# Refining a minibinder against a bacterial PTS EIIA domain

The target was a bacterial PTS EIIA type-2 domain-containing protein.

Target sequence: MRLSEMLKTNAINLRLKSRTKRDTLVEMVELLETGHGFNSQGEILDRVMRREAMMTTGIGNGVAIPHGKARSVDRMAAACGVAPEGIDFESEDGQPTYLFVLFVSPENAATLHVRVLANISRLLKEETVRKALREAKSPEAFLTVLQSAESAYIP

The starting binder had 66 residues and three helices: NLSKKEIQKLGFEIFEEIAKKISKIPDDDEETKEKIFKNAMKDYEKKLSEKDFEEVSRWVKRLVFH

Co-folded model of the target and the binder:
């Protein structure tokens, strides 16, 4: 399953307001829930926060991939955010994070969850992809860039 | 004697290989999932220092099982 298949333009925010790691996770989960019409009653945020506490999902090169498995979720869903000025996300390389890809999965999709995480990581290893996503001028442009990158790098 | 960045890079490469194999098995087959993880890490046990192997293994394990 491709990231673009899990994403809606309503779940893309090109200028995140948050300045801290915790507030960023809250903002990203709100973006996902609003964009996809979830009402998890706090479960998604709890699961994402617990996963993040185990080991940062700030993987370096300005990218973080917060994620979680939730019982109240019936399908794979994603949200994307850009913080143009960078956020201290406690990344493994000690650098600010500018590009955030949050995804959630149903509890019964463990194999698909692992595969989606690997695909996102593969896409975002490419500097040209990261730059194009950060420079997108609308959610629609962001999604187009993502789809093009998936065609190039995801079998 | 890998840097932190090199450990992350290697960890993601190993994770990608594991994820491809896991995608071919039933979602509830945790025993085969653990075997796939152990087999993938076996190739690195002699190639890395004990410290680097433990760090890479910890990184991969958290991505595969969490």
């Amino acid at each position: 399953m491709r990231l673009s298949e899990m994403l809606k333009t309503n779940a893309i925010n090109l200028r995140l307001k948050s300045r801290t790691k915790r507030d960023t996770l809250v903002e990203m989960v709100e973006l996902l829930e609003t964009g996809h019409g979830f009402n998890s009653q706090g479960e998604i945020l709890d699961r994402v926060m617990r996963r993040e506490a185990m080991m940062t999902t700030g993987i370096g090169n300005g990218v973080a991939i917060p994620h979680g498995k939730a019982r109240s979720v019936d399908r794979m869903a994603a949200a994307c955010g850009v913080a143009p000025e960078g956020i201290d996300f406690e990344s493994e390389d000690g650098q600010p994070t500018y590009l955030f890809v949050l995804f959630v999965s149903p509890e019964n999709a463990a194999t698909l969850h692992v595969r989606v995480l690997a695909n996102i990581s593969r896409l975002l290893k490419e500097e040209t992809v990261r730059k194009a996503l950060r420079e997108a001028k609308s959610p629609e442009a962001f999604l187009t860039v993502l789809q093009s990158a998936e065609s190039a790098y995801i079998p | 004697n890998l840097s932190k960045k090199e450990i992350q890079k290697l960890g993601f490469e190993i994770f990608e290989e594991i994820a491809k194999k896991i995608s071919k098995i039933p979602d509830d087959d945790e025993e085969t999932k653990e075997k796939i993880f152990k087999n993938a890490m076996k190739d690195y046990e002699k190639k890395l220092s004990e410290k680097d192997f433990e760090e890479v293994s910890r990184w991969v394990k958290r991505l595969v099982f969490h």

The site included a helical stretch of the target from Thr111 to Lys125, mixing nonpolar and basic side chains, along with Arg51, Met54, Met55, Ile59 and Glu92. All structures and outcomes here were computed, not measured. Each trial altered the best design so far, and substitutions were carried forward only where stated.

## Trial 1: R62K

Binder Arg62, in helix 3, rested against target Met55. The R62K variant was predicted to bind about as favorably as the starting design. Lysine touched target Met54 as well, but probably offered much the same long, charged chain.

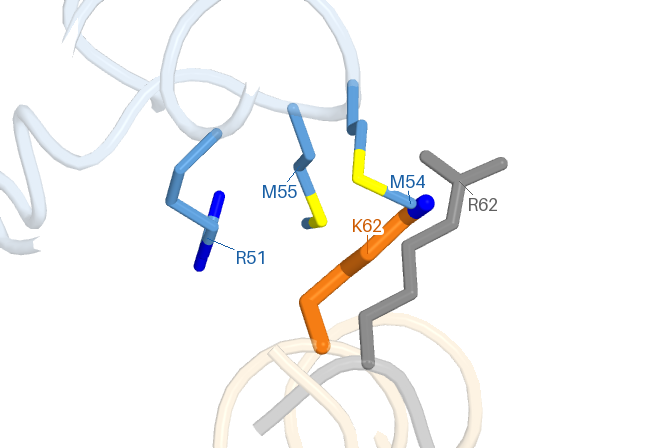
R62K beside target Arg51, Met54 and Met55, with the old side chain gray, the new one orange and target residues blue. Throughout, dashed lines are the polar contacts of just the one model drawn; the text counts only contacts that most of the models share.

## Trial 2: K33L

Binder Lys33, in helix 2, had no stable target contact. With K33L, predicted affinity improved greatly, and the substitution was kept.

Leucine settled against target Ala110, Thr111 and Val114, whose small, uncharged side chains likely suited a hydrocarbon better than a charge. Nearby, binder Ile25 and Pro26 gained contacts with target Thr111, although binder Asp27 lost a hydrogen bond to it.

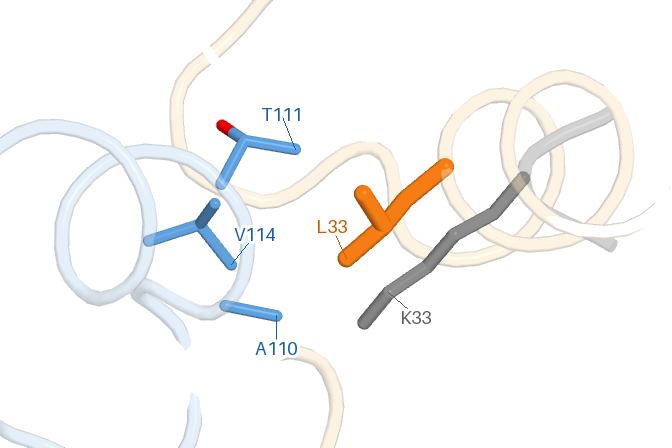
K33L beside target Ala110, Thr111 and Val114.

## Trial 3: K24N and L33K

Binder Lys24, in a loop, lacked a steady partner, while Leu33 covered target Ala110, Thr111 and Val114. The K24N and L33K mutant showed sharply diminished predicted binding and could not be placed reliably on the target. Undoing the previous gain was the likeliest cause, though K24N was not tested alone.

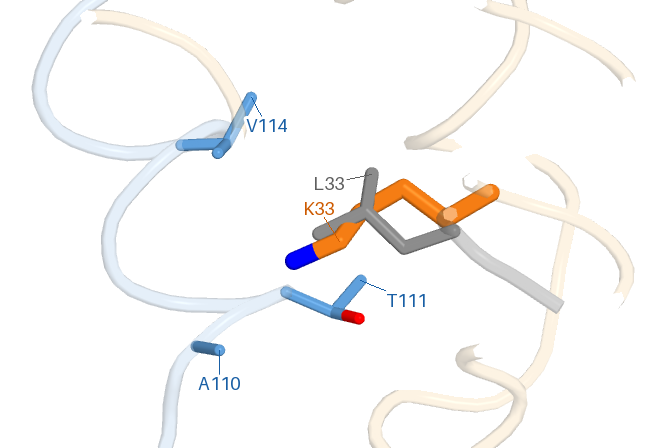
L33K beside target Ala110, Thr111 and Val114.

## Trial 4: I22M

Binder Ile22, in helix 1, lay against target Thr111, Val114 and Arg115. Given I22M, modelled binding dropped. Methionine lost the Val114 contact, while a backbone hydrogen bond to Arg115 appeared. Its longer, more flexible side chain may have been costlier to hold in place.

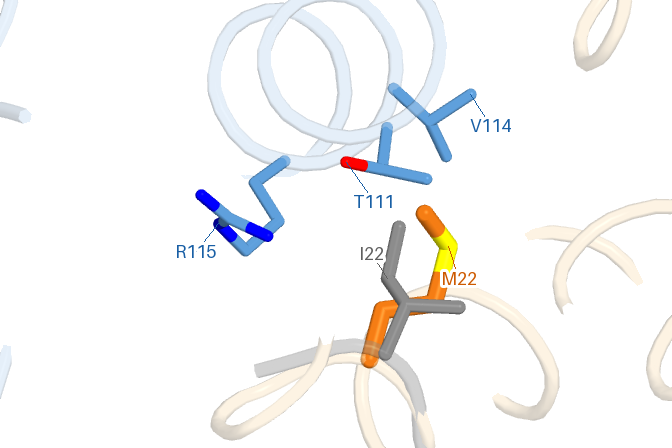
I22M beside target Thr111, Val114 and Arg115.

## Trial 5: F15L and E16Y

In helix 1, binder Phe15 touched target Val114, Leu117 and Ala118, and binder Glu16 formed a salt bridge with target Lys125. Together, F15L and E16Y were beneficial for predicted binding, and both were kept.

Leucine retained only Ala118, while tyrosine lay on target Ala118 and Arg122. Elsewhere, binder Lys4 paired with target Glu92, and binder Gln8 hydrogen-bonded to the backbone of target Ile59. An aromatic ring can cover both alanine and arginine, which may have helped, but neither substitution was isolated.

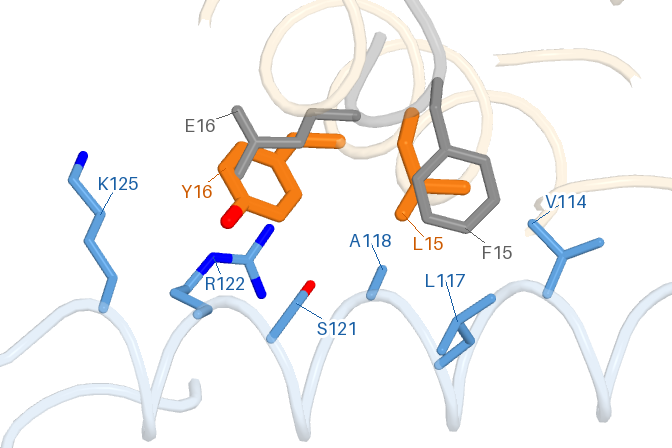
F15L and E16Y beside target Val114, Leu117, Ala118, Arg122 and Lys125.

## Trial 6: Y16I and S23I

Binder Tyr16 covered target Ala118 and Arg122, while Ser23, later in the same binder helix, grazed target Arg115. Once Y16I and S23I were introduced, the design was predicted to be a weaker binder. Both isoleucines only brushed those partners, suggesting that the ring's packing had been lost without replacement.

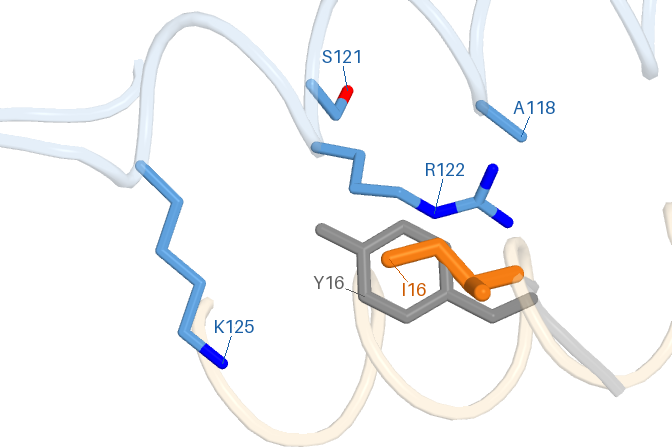
Y16I beside target Ala118, Ser121, Arg122 and Lys125.

## Trial 7: F65L

Binder Phe65, in helix 3, made a backbone hydrogen bond to target Lys69. The F65L variant was computed to bind far less favorably than the best design so far. Leucine scarcely reached Lys69, and binder Lys4 lost its salt bridge. The ring may have positioned the backbone for hydrogen bonding.

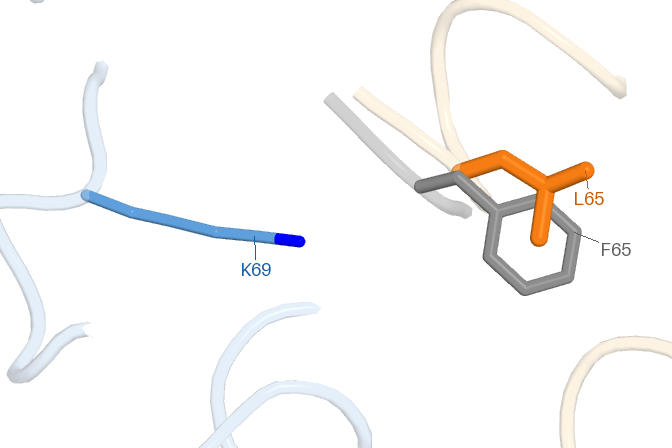
F65L beside target Lys69.

## Trial 8: V64L and H66F

Binder Val64, in helix 3, touched target Val114; the binder's terminal His66 touched target Met54 and made a backbone hydrogen bond to target Arg51. With V64L and H66F, predicted affinity worsened greatly.

Both packing contacts survived, but the hydrogen bonds to target Arg51 and Lys69 disappeared, as did binder Lys4's salt bridge. Extra bulk at either position may have displaced the binder's end.

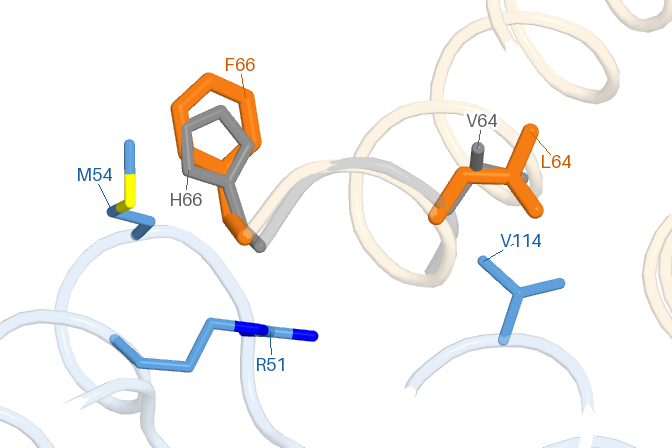
V64L and H66F beside target Arg51, Met54 and Val114.

## Trial 9: K9E and R62I

Binder Lys9, in helix 1, had no lasting contact, while Arg62 lay on target Met54 and Met55. The K9E and R62I mutant showed enhanced predicted binding, and both substitutions were kept.

Glu9 also lacked a partner, whereas Ile62 met both methionines and target Arg51. Binder Tyr16 also reached target Lys125. A nonpolar side chain plausibly suited the methionines, though K9E could have contributed through longer-range electrostatics.

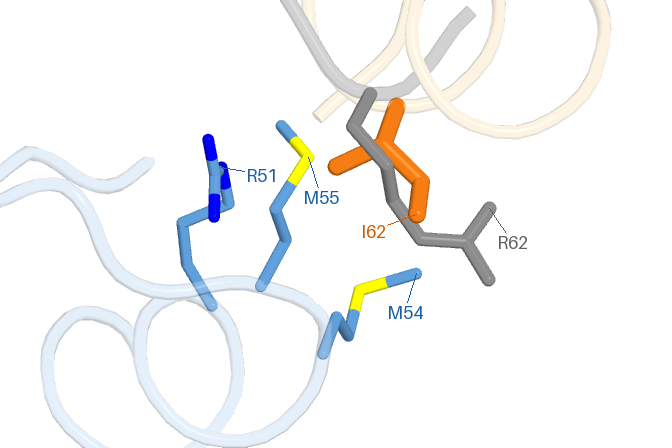
R62I beside target Arg51, Met54 and Met55.

## Trial 10: D27E and R58K

The binder's loop residue Asp27 made backbone hydrogen bonds with target Ala110 and Thr111, touched Leu112 and paired with Arg115. Binder Arg58, in helix 3, grazed target Met54. Given D27E and R58K, modelled binding stayed about level.

Glutamate kept all but the salt bridge, and Lys58 had no steady contact. The loop's backbone bonds may have mattered more than its charge pairing.

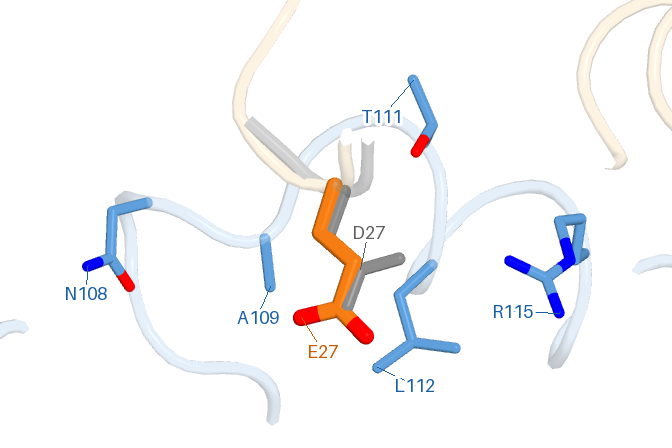
D27E beside target Thr111, Leu112 and Arg115.

## Trial 11: K5R

Binder Lys5, in helix 1, made no persistent contact. For predicted binding, K5R was inconsequential. Arginine hydrogen-bonded to the backbone of target Ile59, perhaps merely replacing a bond to water.

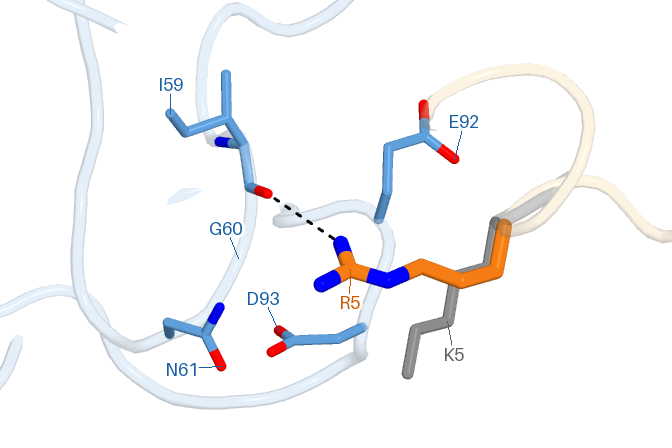
K5R beside target Ile59, Glu92 and Asp93.

## Trial 12: Y16R and L33W

Binder Tyr16 touched target Ala118, Arg122 and Lys125 and hydrogen-bonded to Ser121; binder Leu33 met target Ala110, Thr111 and Val114. Once Y16R and L33W were introduced, the design was predicted to bind more weakly.

Arginine brought a positive charge close to Lys125. Tryptophan kept leucine's partners, but binder Pro26 and Asp27 each lost a backbone hydrogen bond. Repulsion, crowding or both could have been responsible.

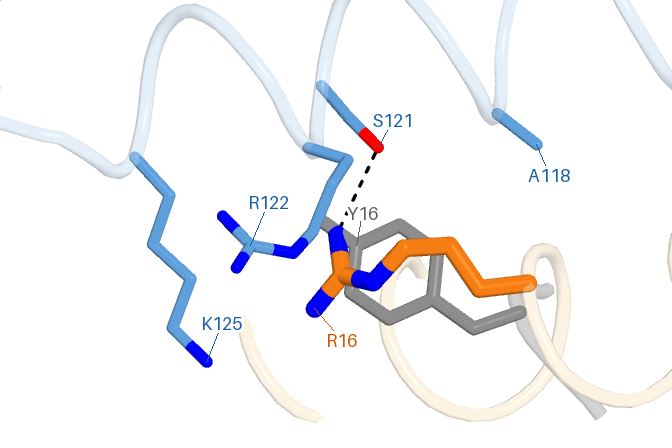
Y16R beside target Ala118, Ser121, Arg122 and Lys125.

## Trial 13: W59R

Binder Trp59, in helix 3, leaned on target Met55. The W59R variant was predicted to bind more favorably than the best design so far, and it was kept. Arginine preserved the Met55 contact and added a salt bridge with target Glu92. It probably suited this mixed surface by combining a hydrocarbon stem with a charged tip.

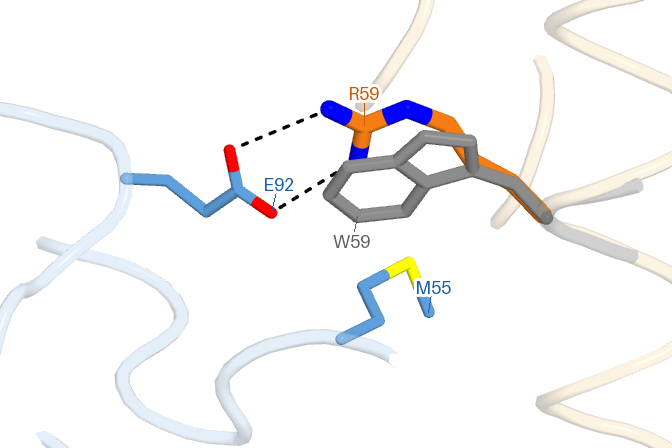
W59R beside target Met55 and Glu92.

## Trial 14: H66Q

Binder His66 rested on target Met54. With H66Q, predicted affinity was essentially maintained. Glutamine made the same contact, so a ring seemed unnecessary there.

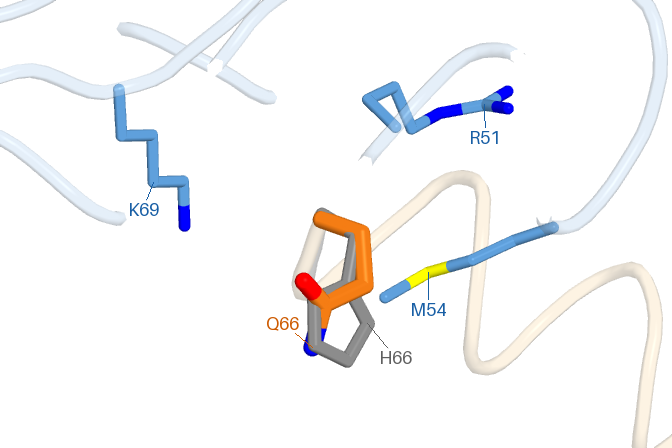
H66Q beside target Arg51, Met54 and Lys69.

## Trial 15: Y16R and A19M

Binder Tyr16 engaged target Ala118, Ser121, Arg122 and Lys125, while its helix neighbor Ala19 skimmed target Val114, Arg115 and Ala118. The Y16R and A19M mutant showed diminished predicted binding.

Methionine packed against Arg115 and Ala118, but arginine lost tyrosine's contacts and sat near Lys125, whose salt bridge with binder Glu13 broke. Repulsion was again plausible, although Y16R was never tested alone.

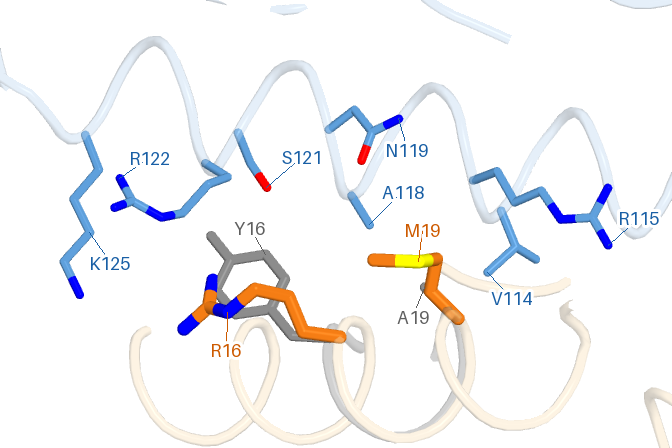
Y16R and A19M beside target Arg115, Ala118, Arg122 and Lys125.

## Trial 16: R59K

Binder Arg59 touched target Met55 and paired with Glu92. Given R59K, computed binding stayed about level. Lysine retained both interactions, suggesting that either long, positive side chain could serve.

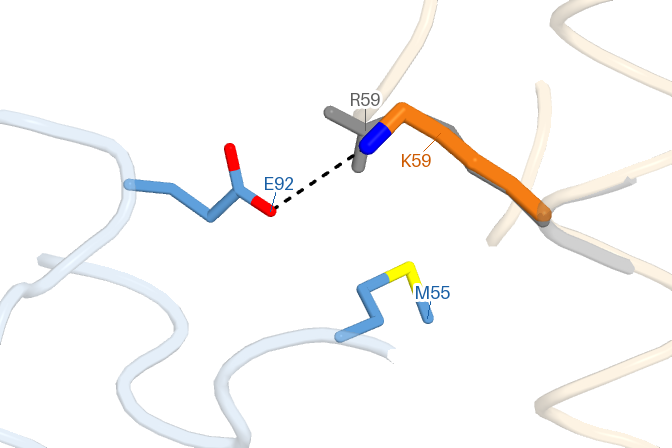
R59K beside target Met55 and Glu92.

## Trial 17: F12I

Binder Phe12, in helix 1, lay against target Ile59 and Ser121. For predicted binding, F12I made little difference. Isoleucine only brushed Ser121, and the contacts did not explain why the lost packing was tolerated.

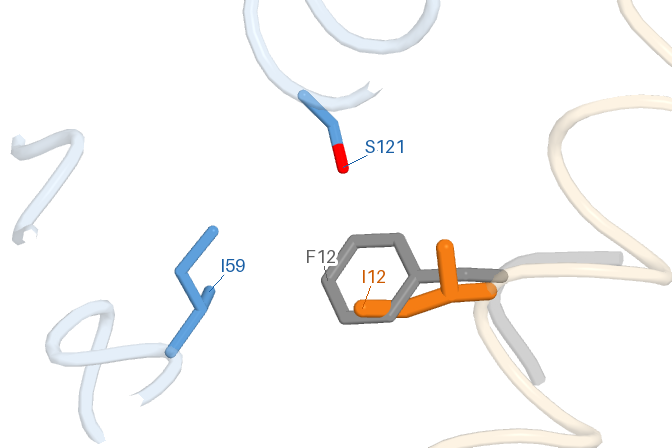
F12I beside target Ile59 and Ser121.

## Trial 18: I22L

Binder Ile22 touched target Thr111, Val114 and Arg115, now with a backbone hydrogen bond to Arg115. Once I22L was introduced, modelled binding was neither clearly tighter nor weaker. Leucine lost the bond but kept the packing, probably because of its similar size and chemistry.

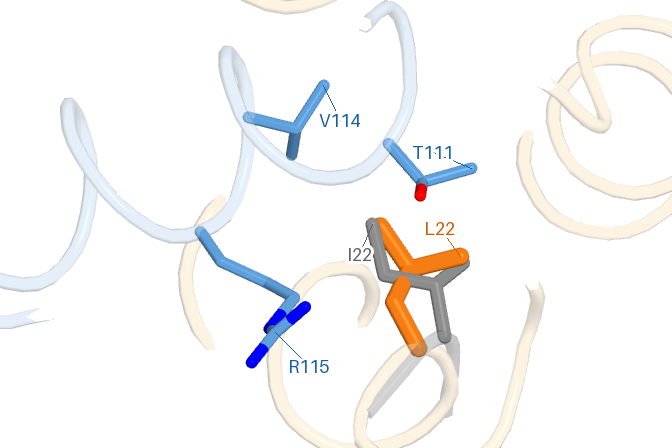
I22L beside target Thr111, Val114 and Arg115.

## Trial 19: I22V

Binder Ile22 again began against target Thr111, Val114 and Arg115. The I22V variant was predicted to bind about as favorably as the best design so far. Valine lost the hydrogen bond and the Val114 contact, but binder Ala19 reached Val114, possibly compensating. Losing that contact alone therefore seemed insufficient to explain methionine's result.

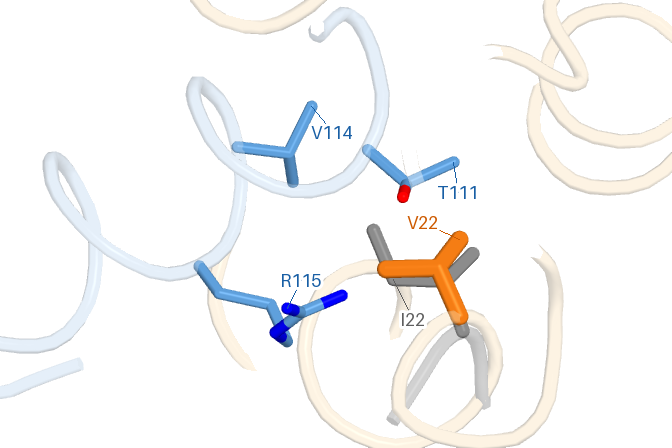
I22V beside target Thr111, Val114 and Arg115.

## The best design

The design from trial 13 was best overall, with far better predicted binding than the start. It carried K9E, F15L, E16Y, K33L, W59R and R62I.

Final sequence: NLSKKEIQELGFEILYEIAKKISKIPDDDEETLEKIFKNAMKDYEKKLSEKDFEEVSRRVKILVFH

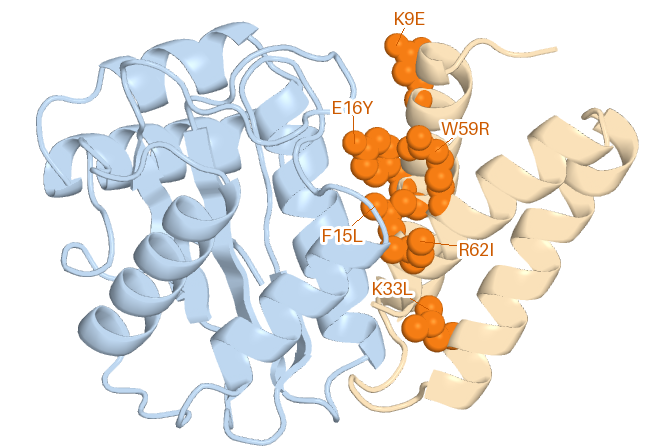
The final complex, with the target pale blue, the binder pale orange and side chains differing from the start as orange spheres.

## What this target wants from a binder

The predictions most clearly favored leucine at binder position 33, against target Ala110 and Val114, and phenylalanine at 65, with its backbone hydrogen bond to target Lys69. They also favored arginine or lysine at 59, spanning target Met55 and Glu92. Paired substitutions supported, less directly, tyrosine at 16 along the target's basic helix and isoleucine at 62 on its methionines. Binder position 22 accepted isoleucine, leucine or valine, and the following loop held target Ala110 and Thr111 through backbone hydrogen bonds.

The predictions disfavored lysine at binder position 33, leucine at 65 and methionine at 22. Arginine or isoleucine at 16, tryptophan at 33 and added bulk at 64 and 66 also looked worth avoiding, although each was seen only alongside another substitution.